# Side-chain swaps in a minibinder for Gar1

The target is the H/ACA RNA-protein complex protein Gar1 from unclassified Candidatus Micrarchaeota.

Target sequence: MFCNLFFRMEFKVVRETAAGILLAPVDHDKPVKTRCPVFLRGRKVAVITETIGRVGKPLYLAKPARGGLAGKKVSTKR

Starting binder sequence: QSFEYYVSLLGILRRLGYSKKEVAKMSKKEIKEILLKAIKNMKEPPEPEEDEEPWIIYYKNPAAAAVTIEVFIIEFKEENQ

Backbone model:
Amino acid sequence: MFCNLFFRMEFKVVRETAAGILLAPVDHDKPVKTRCPVFLRGRKVAVITETIGRVGKPLYLAKPARGGLAGKKVSTKR
Amino acid sequence: QSFEYYVSLLGILRRLGYSKKEVAKMSKKEIKEILLKAIKNMKEPPEPEEDEEPWIIYYKNPAAAAVTIEVFIIEFKEENQ
Repeated sequence: MFCNLFFRMEFKVVRETAAGILLAPVDHDKPVKTRCPVFLRGRKVAVITETIGRVGKPLYLAKPARGGLAGKKVSTKR
Repeated sequence: QSFEYYVSLLGILRRLGYSKKEVAKMSKKEIKEILLKAIKNMKEPPEPEEDEEPWIIYYKNPAAAAVTIEVFIIEFKEENQ
């Protein structure tokens, strides 16, 4: 499954939840598919697991590899 | 593979007898408890009316559903208060 390999997509980690970290897209209008990894400073820190929220303005849940991600920006490219 | 509904969360509240104005006055905790209980027991989600935007609910994943409901409540309160 492709994770938009040609485009960097950025997210803000809004908060940590029991279902994972909640990601809000920063400046993009394209959907992000599940199983897409996200990175902080070149390291994989989470994998997107669900699309939630409004159908036309989605948010994403991701399974984190570490804690302390709230408030950070992460992206689909290293 | 996930099991998701495109549902009207306001429609669930309306089916239970709450008007939009009543929902706007309810606490976040009250709305959350009502919606979580309703989604657990829901067999057929209400279809959205023309002016309602559907929400994505994974009703077989309660933790994800709870986060979705929390986001809905926050956005609803901001738009209606």

All structures and binding effects described here are computed, and none has been measured.

## 1. T68A

The first swap is T68A. Predicted outcome: essentially no change in affinity. Thr68, on the binder's fourth helix, only grazes the target's Ile52 and Gly53, while alanine settles against Ile52. The hydroxyl and methyl groups that threonine adds to an alanine thus seem to contribute little. The starting sequence remains the working design.

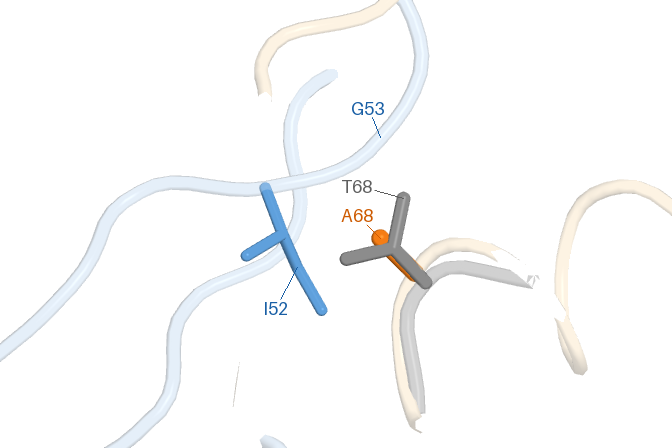
The T68A swap, with the old side chain in gray, the new one in orange and target residues Ile52 and Gly53 in blue. These views use one predicted model apiece and draw its polar contacts as dashes; the text counts only contacts that most of the models share.

## 2. E53G

With E53G, the binder's predicted hold on the target loosens. Glu53 sits in a binder loop, where it lies against the target's Arg54 and hydrogen-bonds to the backbone of target Gly56. Glycine has no side chain for either job and makes a loop more flexible. Either change could matter, but the variant cannot be placed reliably on the target, so its contacts are unknown. Glu53 stays.

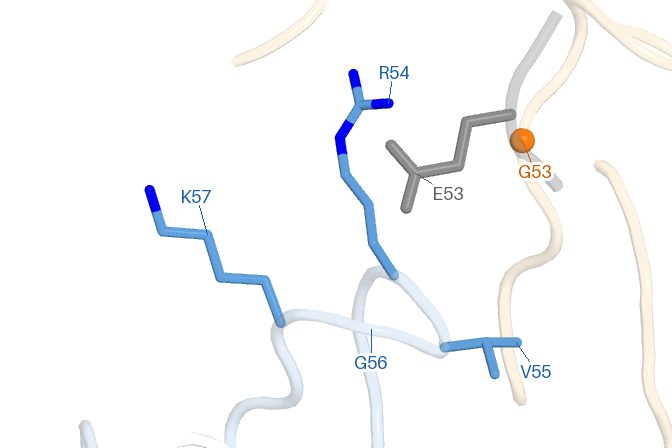
Binder swap E53G beside target residues Arg54, Val55, Gly56 and Lys57.

## 3. E79D

The computed effect of E79D on binding is neutral. Glu79, near the end of the binder's fourth helix, forms a salt bridge with the target's Arg54. Aspartate keeps the charge but is one methylene shorter, and it makes no lasting contact. This bridge appears dispensable, perhaps because other binder residues also attend to that arginine. The swap is not carried forward.

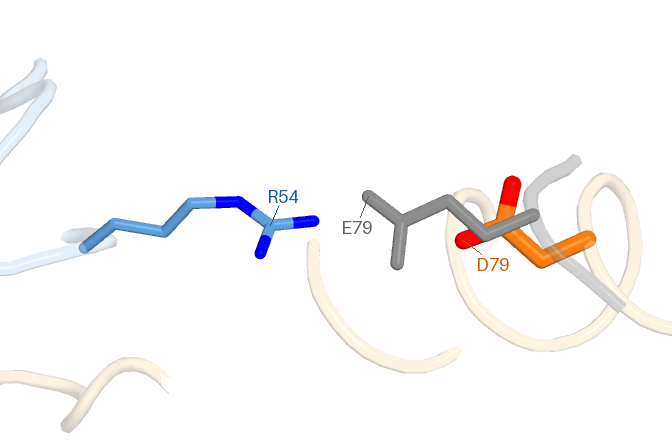
Binder swap E79D, shown with the target's Arg54.

## 4. E53D

If E53D goes ahead, the variant is predicted to bind far less well than the working design. The binder's loop glutamate reaches along target Arg54 and to the backbone of target Gly56. With aspartate, the modelled complex is too uncertain to show what replaces those contacts. Since the charge is the same, a reasonable inference is that this position also needs the length of glutamate. The swap is dropped.

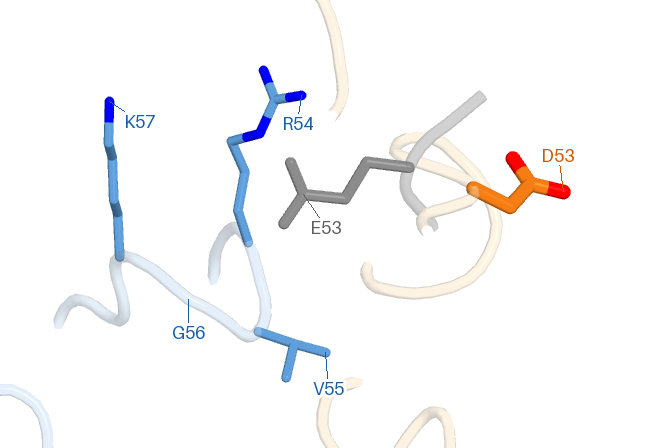
Binder swap E53D next to the target segment from Arg54 to Lys57.

## 5. I56F

The binder bearing I56F is predicted to perform like the working design. Ile56, on the binder's second strand, nestles among the target's Thr51, Ile52 and Val55, and its backbone hydrogen-bonds to that of target Gly53. Phenylalanine preserves all of this and also reaches target Arg54 and Pro58. The wider footprint brings no clear benefit, which suggests that isoleucine already covers the surface that matters. Ile56 is retained.

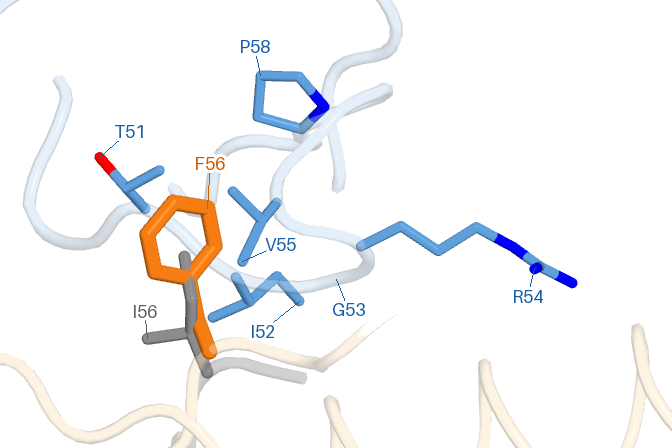
Binder swap I56F among target residues Thr51, Ile52, Gly53, Arg54, Val55 and Pro58.

## 6. I74E

The swap here is I74E. Predicted outcome: a gain of affinity. Ile74, on the binder's fourth helix, has no persistent contact with the target. Glutamate in its place forms a salt bridge with Arg15, on a target strand. The likely reason for the gain is that a nonpolar side chain with nothing to offer a nearby positive charge gives way to one that complements it. I74E joins the working design.

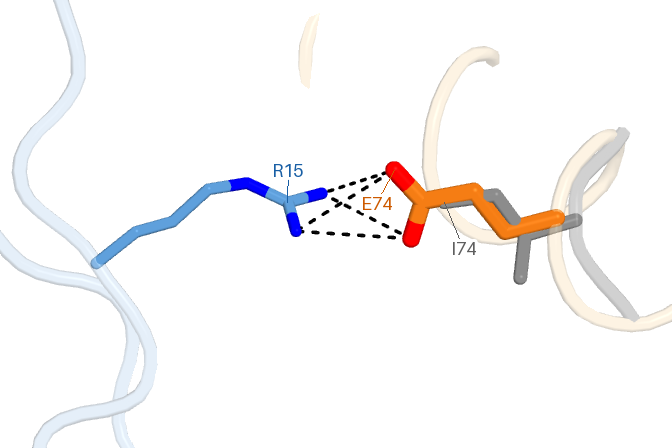
Binder swap I74E, shown with the target's Arg15.

## 7. Y58T

With Y58T, the binder's modelled hold on the target is about unchanged. Tyr58, in the loop after the binder's second strand, rests against the target's Glu50 and hydrogen-bonds to the backbone of target Thr51. The smaller threonine only brushes those residues, while binder Asn61 gains packing against Glu50. Either the tyrosine contributes little or its neighbor makes up the difference. The swap is set aside.

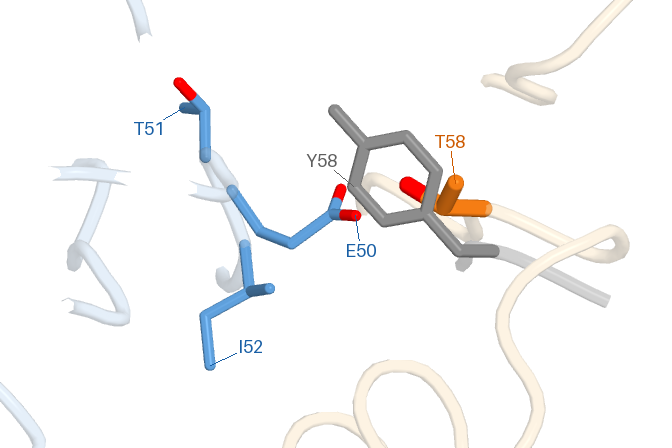
Binder swap Y58T near target residues Glu50, Thr51 and Ile52.

## 8. T68L

The predicted effect of T68L on binding is detrimental. Where the binder's helical Thr68 lightly touches target Ile52 and Gly53, leucine presses against both, and binder Tyr58 loses its hydrogen bond to the backbone of target Thr51. Given that alanine is tolerated, the space here is probably tight, and a larger side chain may nudge the binder out of position. The working design keeps Thr68.

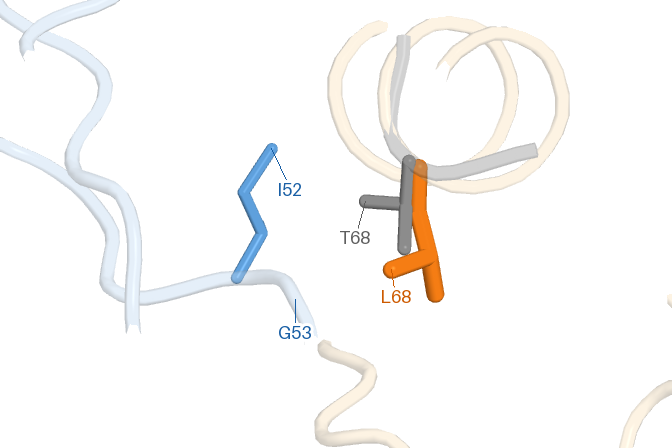
Binder swap T68L opposite the target's Ile52 and Gly53.

## 9. E75Q

If E75Q is made, the variant is expected to match the working design as a binder. Glu75, on the binder's fourth helix, forms a salt bridge with target Arg54. Glutamine, similar in size but uncharged, hydrogen-bonds to the same arginine, so the charge seems unnecessary. The bond from binder Tyr58 to target Thr51 disappears here too, without evident cost, which argues against its loss alone explaining T68L. Glu75 stays.

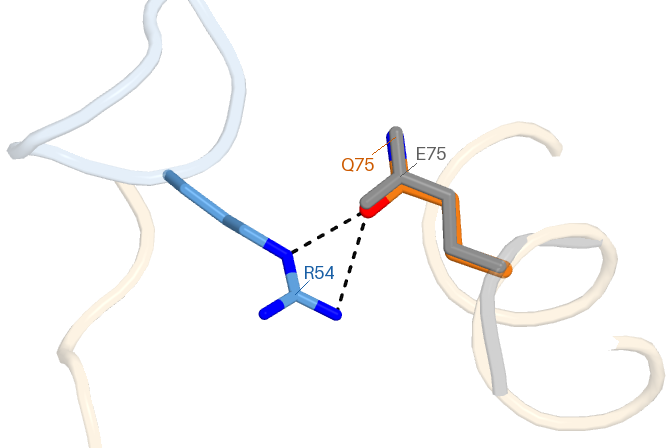
Binder swap E75Q alongside target Arg54.

## 10. Y58N

The binder bearing Y58N is predicted to outperform the working design by a wide margin. Tyrosine in this binder loop leans on target Glu50 and bonds to the backbone of target Thr51. Asparagine still lies against Glu50 but now hydrogen-bonds to it instead. Elsewhere, binder Glu53 gives up its bond to the backbone of target Gly56.

An amide is a good hydrogen-bond donor to a carboxylate, and that pairing plausibly explains the gain. Simply removing the ring is unlikely to be enough, since threonine does so without benefit. The working design now carries I74E and Y58N.

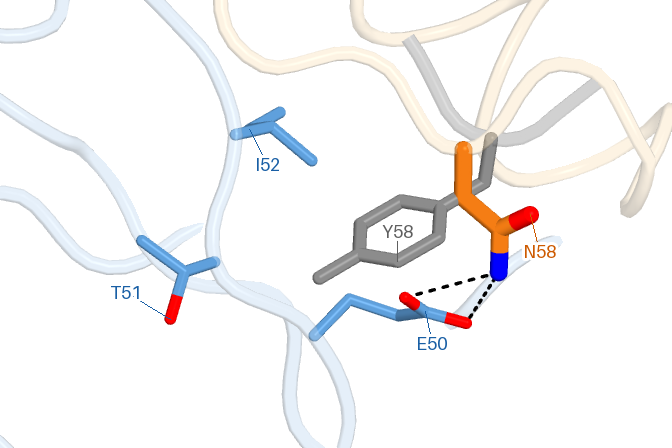
Binder swap Y58N with target residues Glu50, Thr51 and Ile52.

## 11. I56Y

Next comes I56Y. Predicted outcome: no appreciable change in affinity. Like isoleucine, tyrosine on the binder's second strand contacts target Thr51, Ile52 and Val55 and keeps the backbone pairing with target Gly53. It also extends to target Pro58. As with phenylalanine, the site seems to have room for a ring without rewarding it, and the working design keeps Ile56.

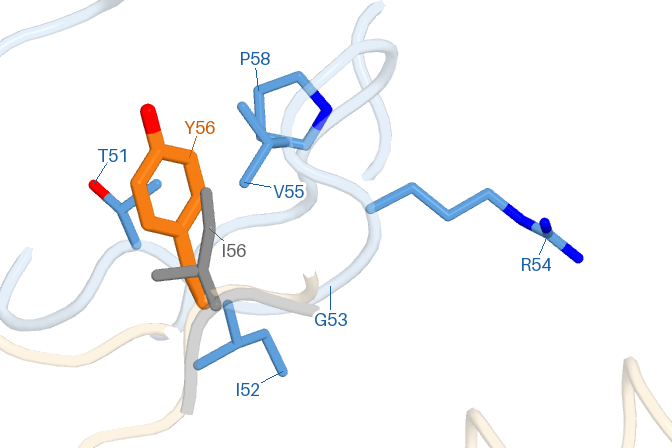
Binder swap I56Y amid the target's Thr51, Ile52, Gly53, Val55 and Pro58.

## 12. E53K

With E53K, the binder's computed grip on the target weakens. In the current working design, the loop residue Glu53 both lies along target Arg54 and forms a salt bridge with it. Lysine makes only glancing contact with that arginine. It is long but positively charged, so the loss probably reflects an attraction replaced by a repulsion. Together with E53D, this suggests that reach and negative charge are both needed. The swap is rejected.

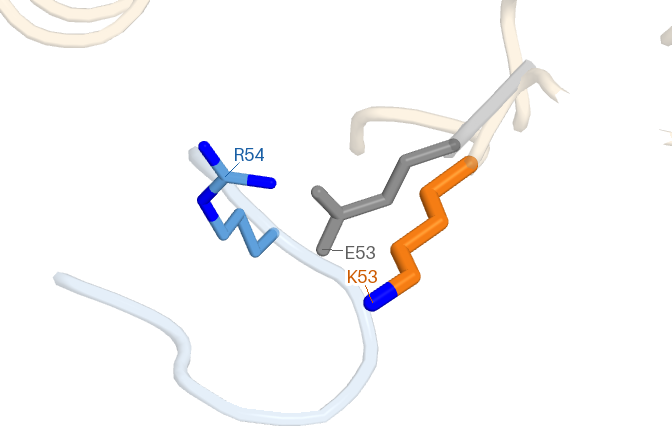
Binder swap E53K, shown with target Arg54.

## 13. W55Y

The modelled effect of W55Y on binding is neutral. Trp55, on the binder's second strand, covers the target's Gly53 and Arg54. Tyrosine does the same and adds a hydrogen bond to Arg54. Meanwhile binder Glu70 gains a salt bridge with target Arg15, and binder Pro54 loses its packing against target Val55. These changes may offset one another, and either flat ring appears to suit this surface. Trp55 is retained.

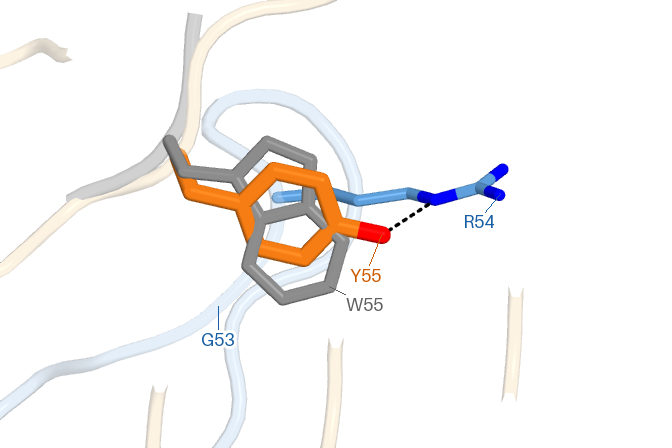
Binder swap W55Y beside the target's Gly53 and Arg54.

## 14. T68I

If T68I goes ahead, the working design is predicted to remain by far the better binder. Its Thr68, on the fourth helix, now sits snugly against target Ile52. The isoleucine variant yields no trustworthy arrangement of the complex, so contacts cannot explain the result directly. Crowding would fit all the swaps at this position, as small alanine is accepted while bulkier leucine and isoleucine are not. Thr68 stays.

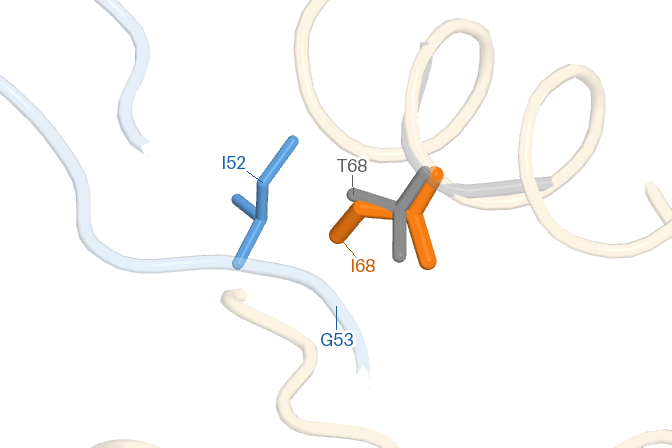
Binder swap T68I near target residues Ile52 and Gly53.

## 15. F3V

The binder bearing F3V is expected to bind about as well as the working design. Position 3 lies in a loop near the binder's N-terminus, and neither phenylalanine nor valine engages the target consistently. Trading one nonpolar side chain for a smaller one here presumably leaves the interface undisturbed. The swap is not adopted.

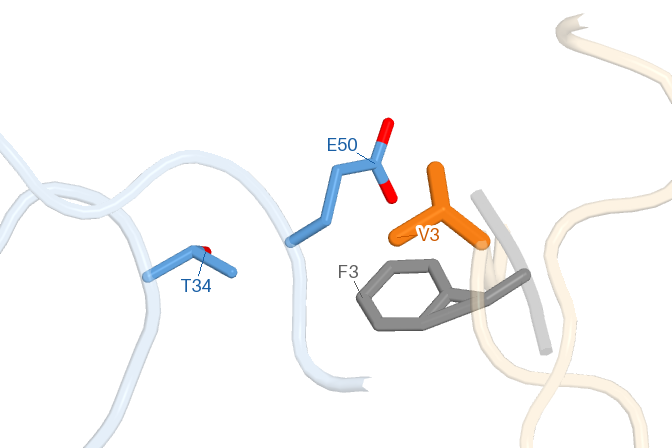
Binder swap F3V, drawn with the target's Thr34 and Glu50.

## 16. A64F

Consider A64F. Predicted outcome: a large loss of affinity. Ala64, on the binder's fourth helix, tucks against target Glu50. Phenylalanine touches target Ala19 and Leu61 as well, and binder Glu53 regains its bond to the backbone of target Gly56. However, binder Asn61 loses its hydrogen bond to Glu50, and binder Ala63 comes away from Ala19.

The ring seems to act as a wedge, making its own contacts at its neighbors' expense, and it may also shield the charged Glu50 from water. The working design keeps Ala64.

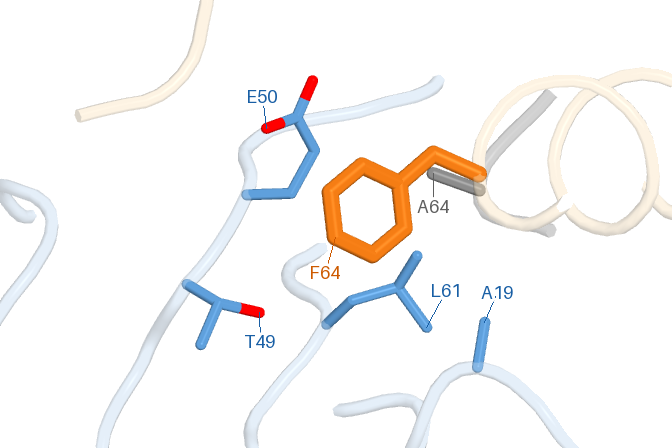
Binder swap A64F among target residues Ala19, Thr49, Glu50 and Leu61.

## 17. E53G with I74E and Y58N

With E53G, now made in the working design that carries I74E and Y58N, the predicted hold on the target loosens sharply. The binder's loop glutamate supplies packing and a salt bridge to target Arg54, whereas glycine maintains no contact with the target. Losing those interactions is the simplest explanation, possibly compounded by a floppier loop. Glycine is unfavorable in both backgrounds, and Glu53 stays.

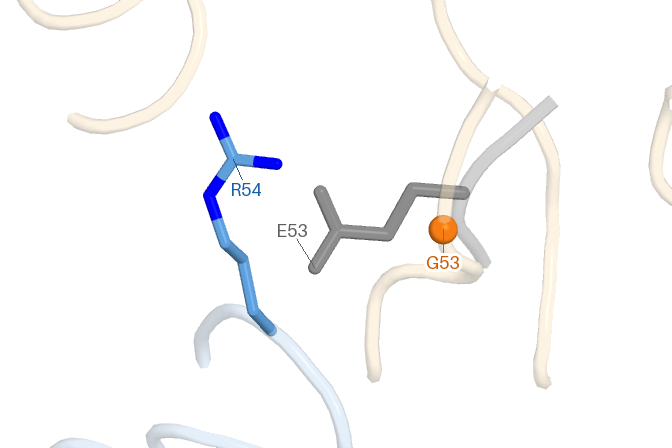
Binder swap E53G next to the target's Arg54.

## 18. E75L

The computed effect of E75L on binding is neutral. Leucine on the binder's fourth helix cannot form the salt bridge that Glu75 makes with target Arg54, and it merely skims that residue. With glutamine also tolerated, neither charge nor hydrogen bonding appears essential here. Glutamates that pair with the same arginine can evidently differ greatly in importance. The working design is unchanged.

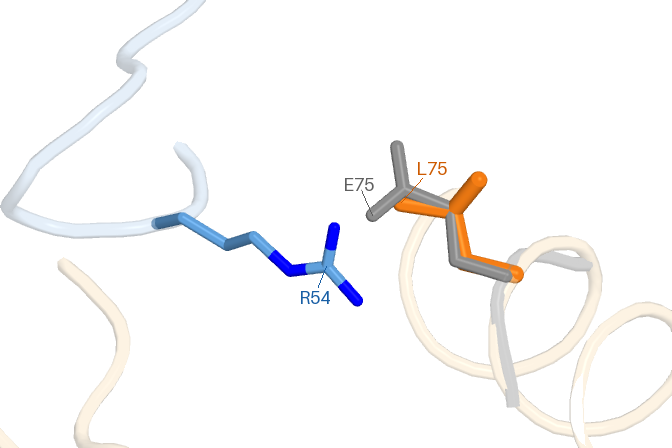
Binder swap E75L beside target Arg54.

## 19. W55G

If W55G is made, the variant is predicted to fall far behind the working design as a binder. The binder's Trp55 spreads over target Gly53 and Arg54, while glycine retains only faint contact with Gly53. Since tyrosine serves about as well as tryptophan, the missing ingredient is probably a broad packing surface. Glycine also favors strands poorly and may unsettle the binder's second strand. The swap is dropped.

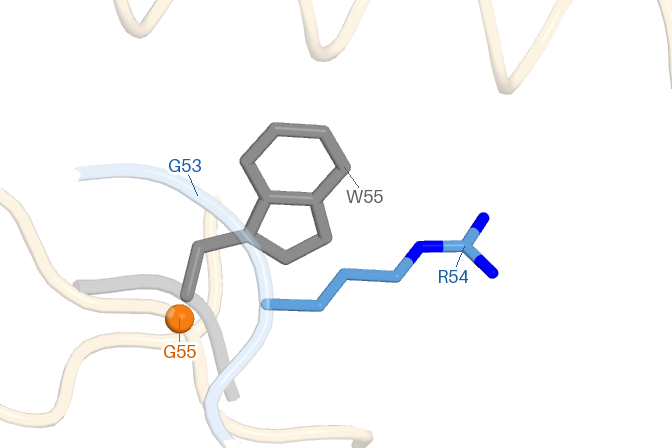
Binder swap W55G with target residues Gly53 and Arg54.

## What Gar1 wants from a binder

The best design overall carries I74E and Y58N. It is predicted to bind far better than the starting sequence, and its interface is modelled with confidence.

Final binder sequence: QSFEYYVSLLGILRRLGYSKKEVAKMSKKEIKEILLKAIKNMKEPPEPEEDEEPWIINYKNPAAAAVTIEVFIEEFKEENQ

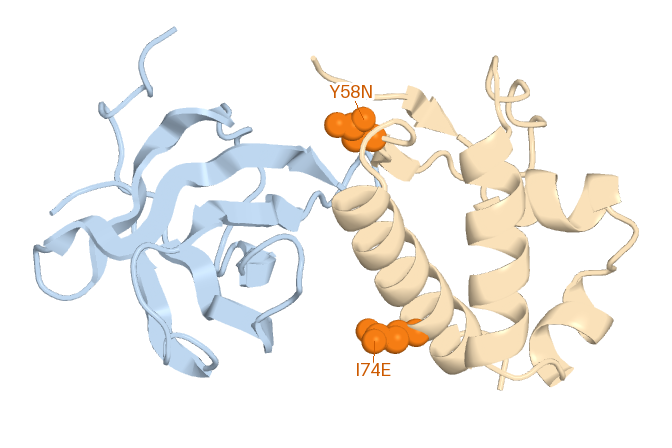
The whole final complex, with the target in pale blue, the binder in pale orange and the swapped binder side chains Asn58 and Glu74 as orange spheres.

Along the target stretch from Thr51 to Val55, the predictions favor a long acidic side chain at binder position 53 and an aromatic ring at binder position 55, both against target Arg54. Binder position 56 pairs its backbone with target Gly53 and accepts isoleucine, phenylalanine or tyrosine. The predicted gains come from giving charged target residues suitable partners: asparagine at binder position 58 for Glu50, and glutamate at binder position 74 for Arg15.

Where the binder's fourth helix lies close to the target, the predictions favor small residues, with alanine at 64 and threonine or alanine at 68. Binder Tyr6, Pro54, Asn61, Ala63, Val67 and Val71 also line the interface, though no variant tests them, while positions 3, 75 and 79 tolerate the swaps tried. The changes to avoid in the binder, by these predictions, are added bulk at 64 or 68, glycine at 55, and shortening, removing or reversing the charge of the Glu53 side chain.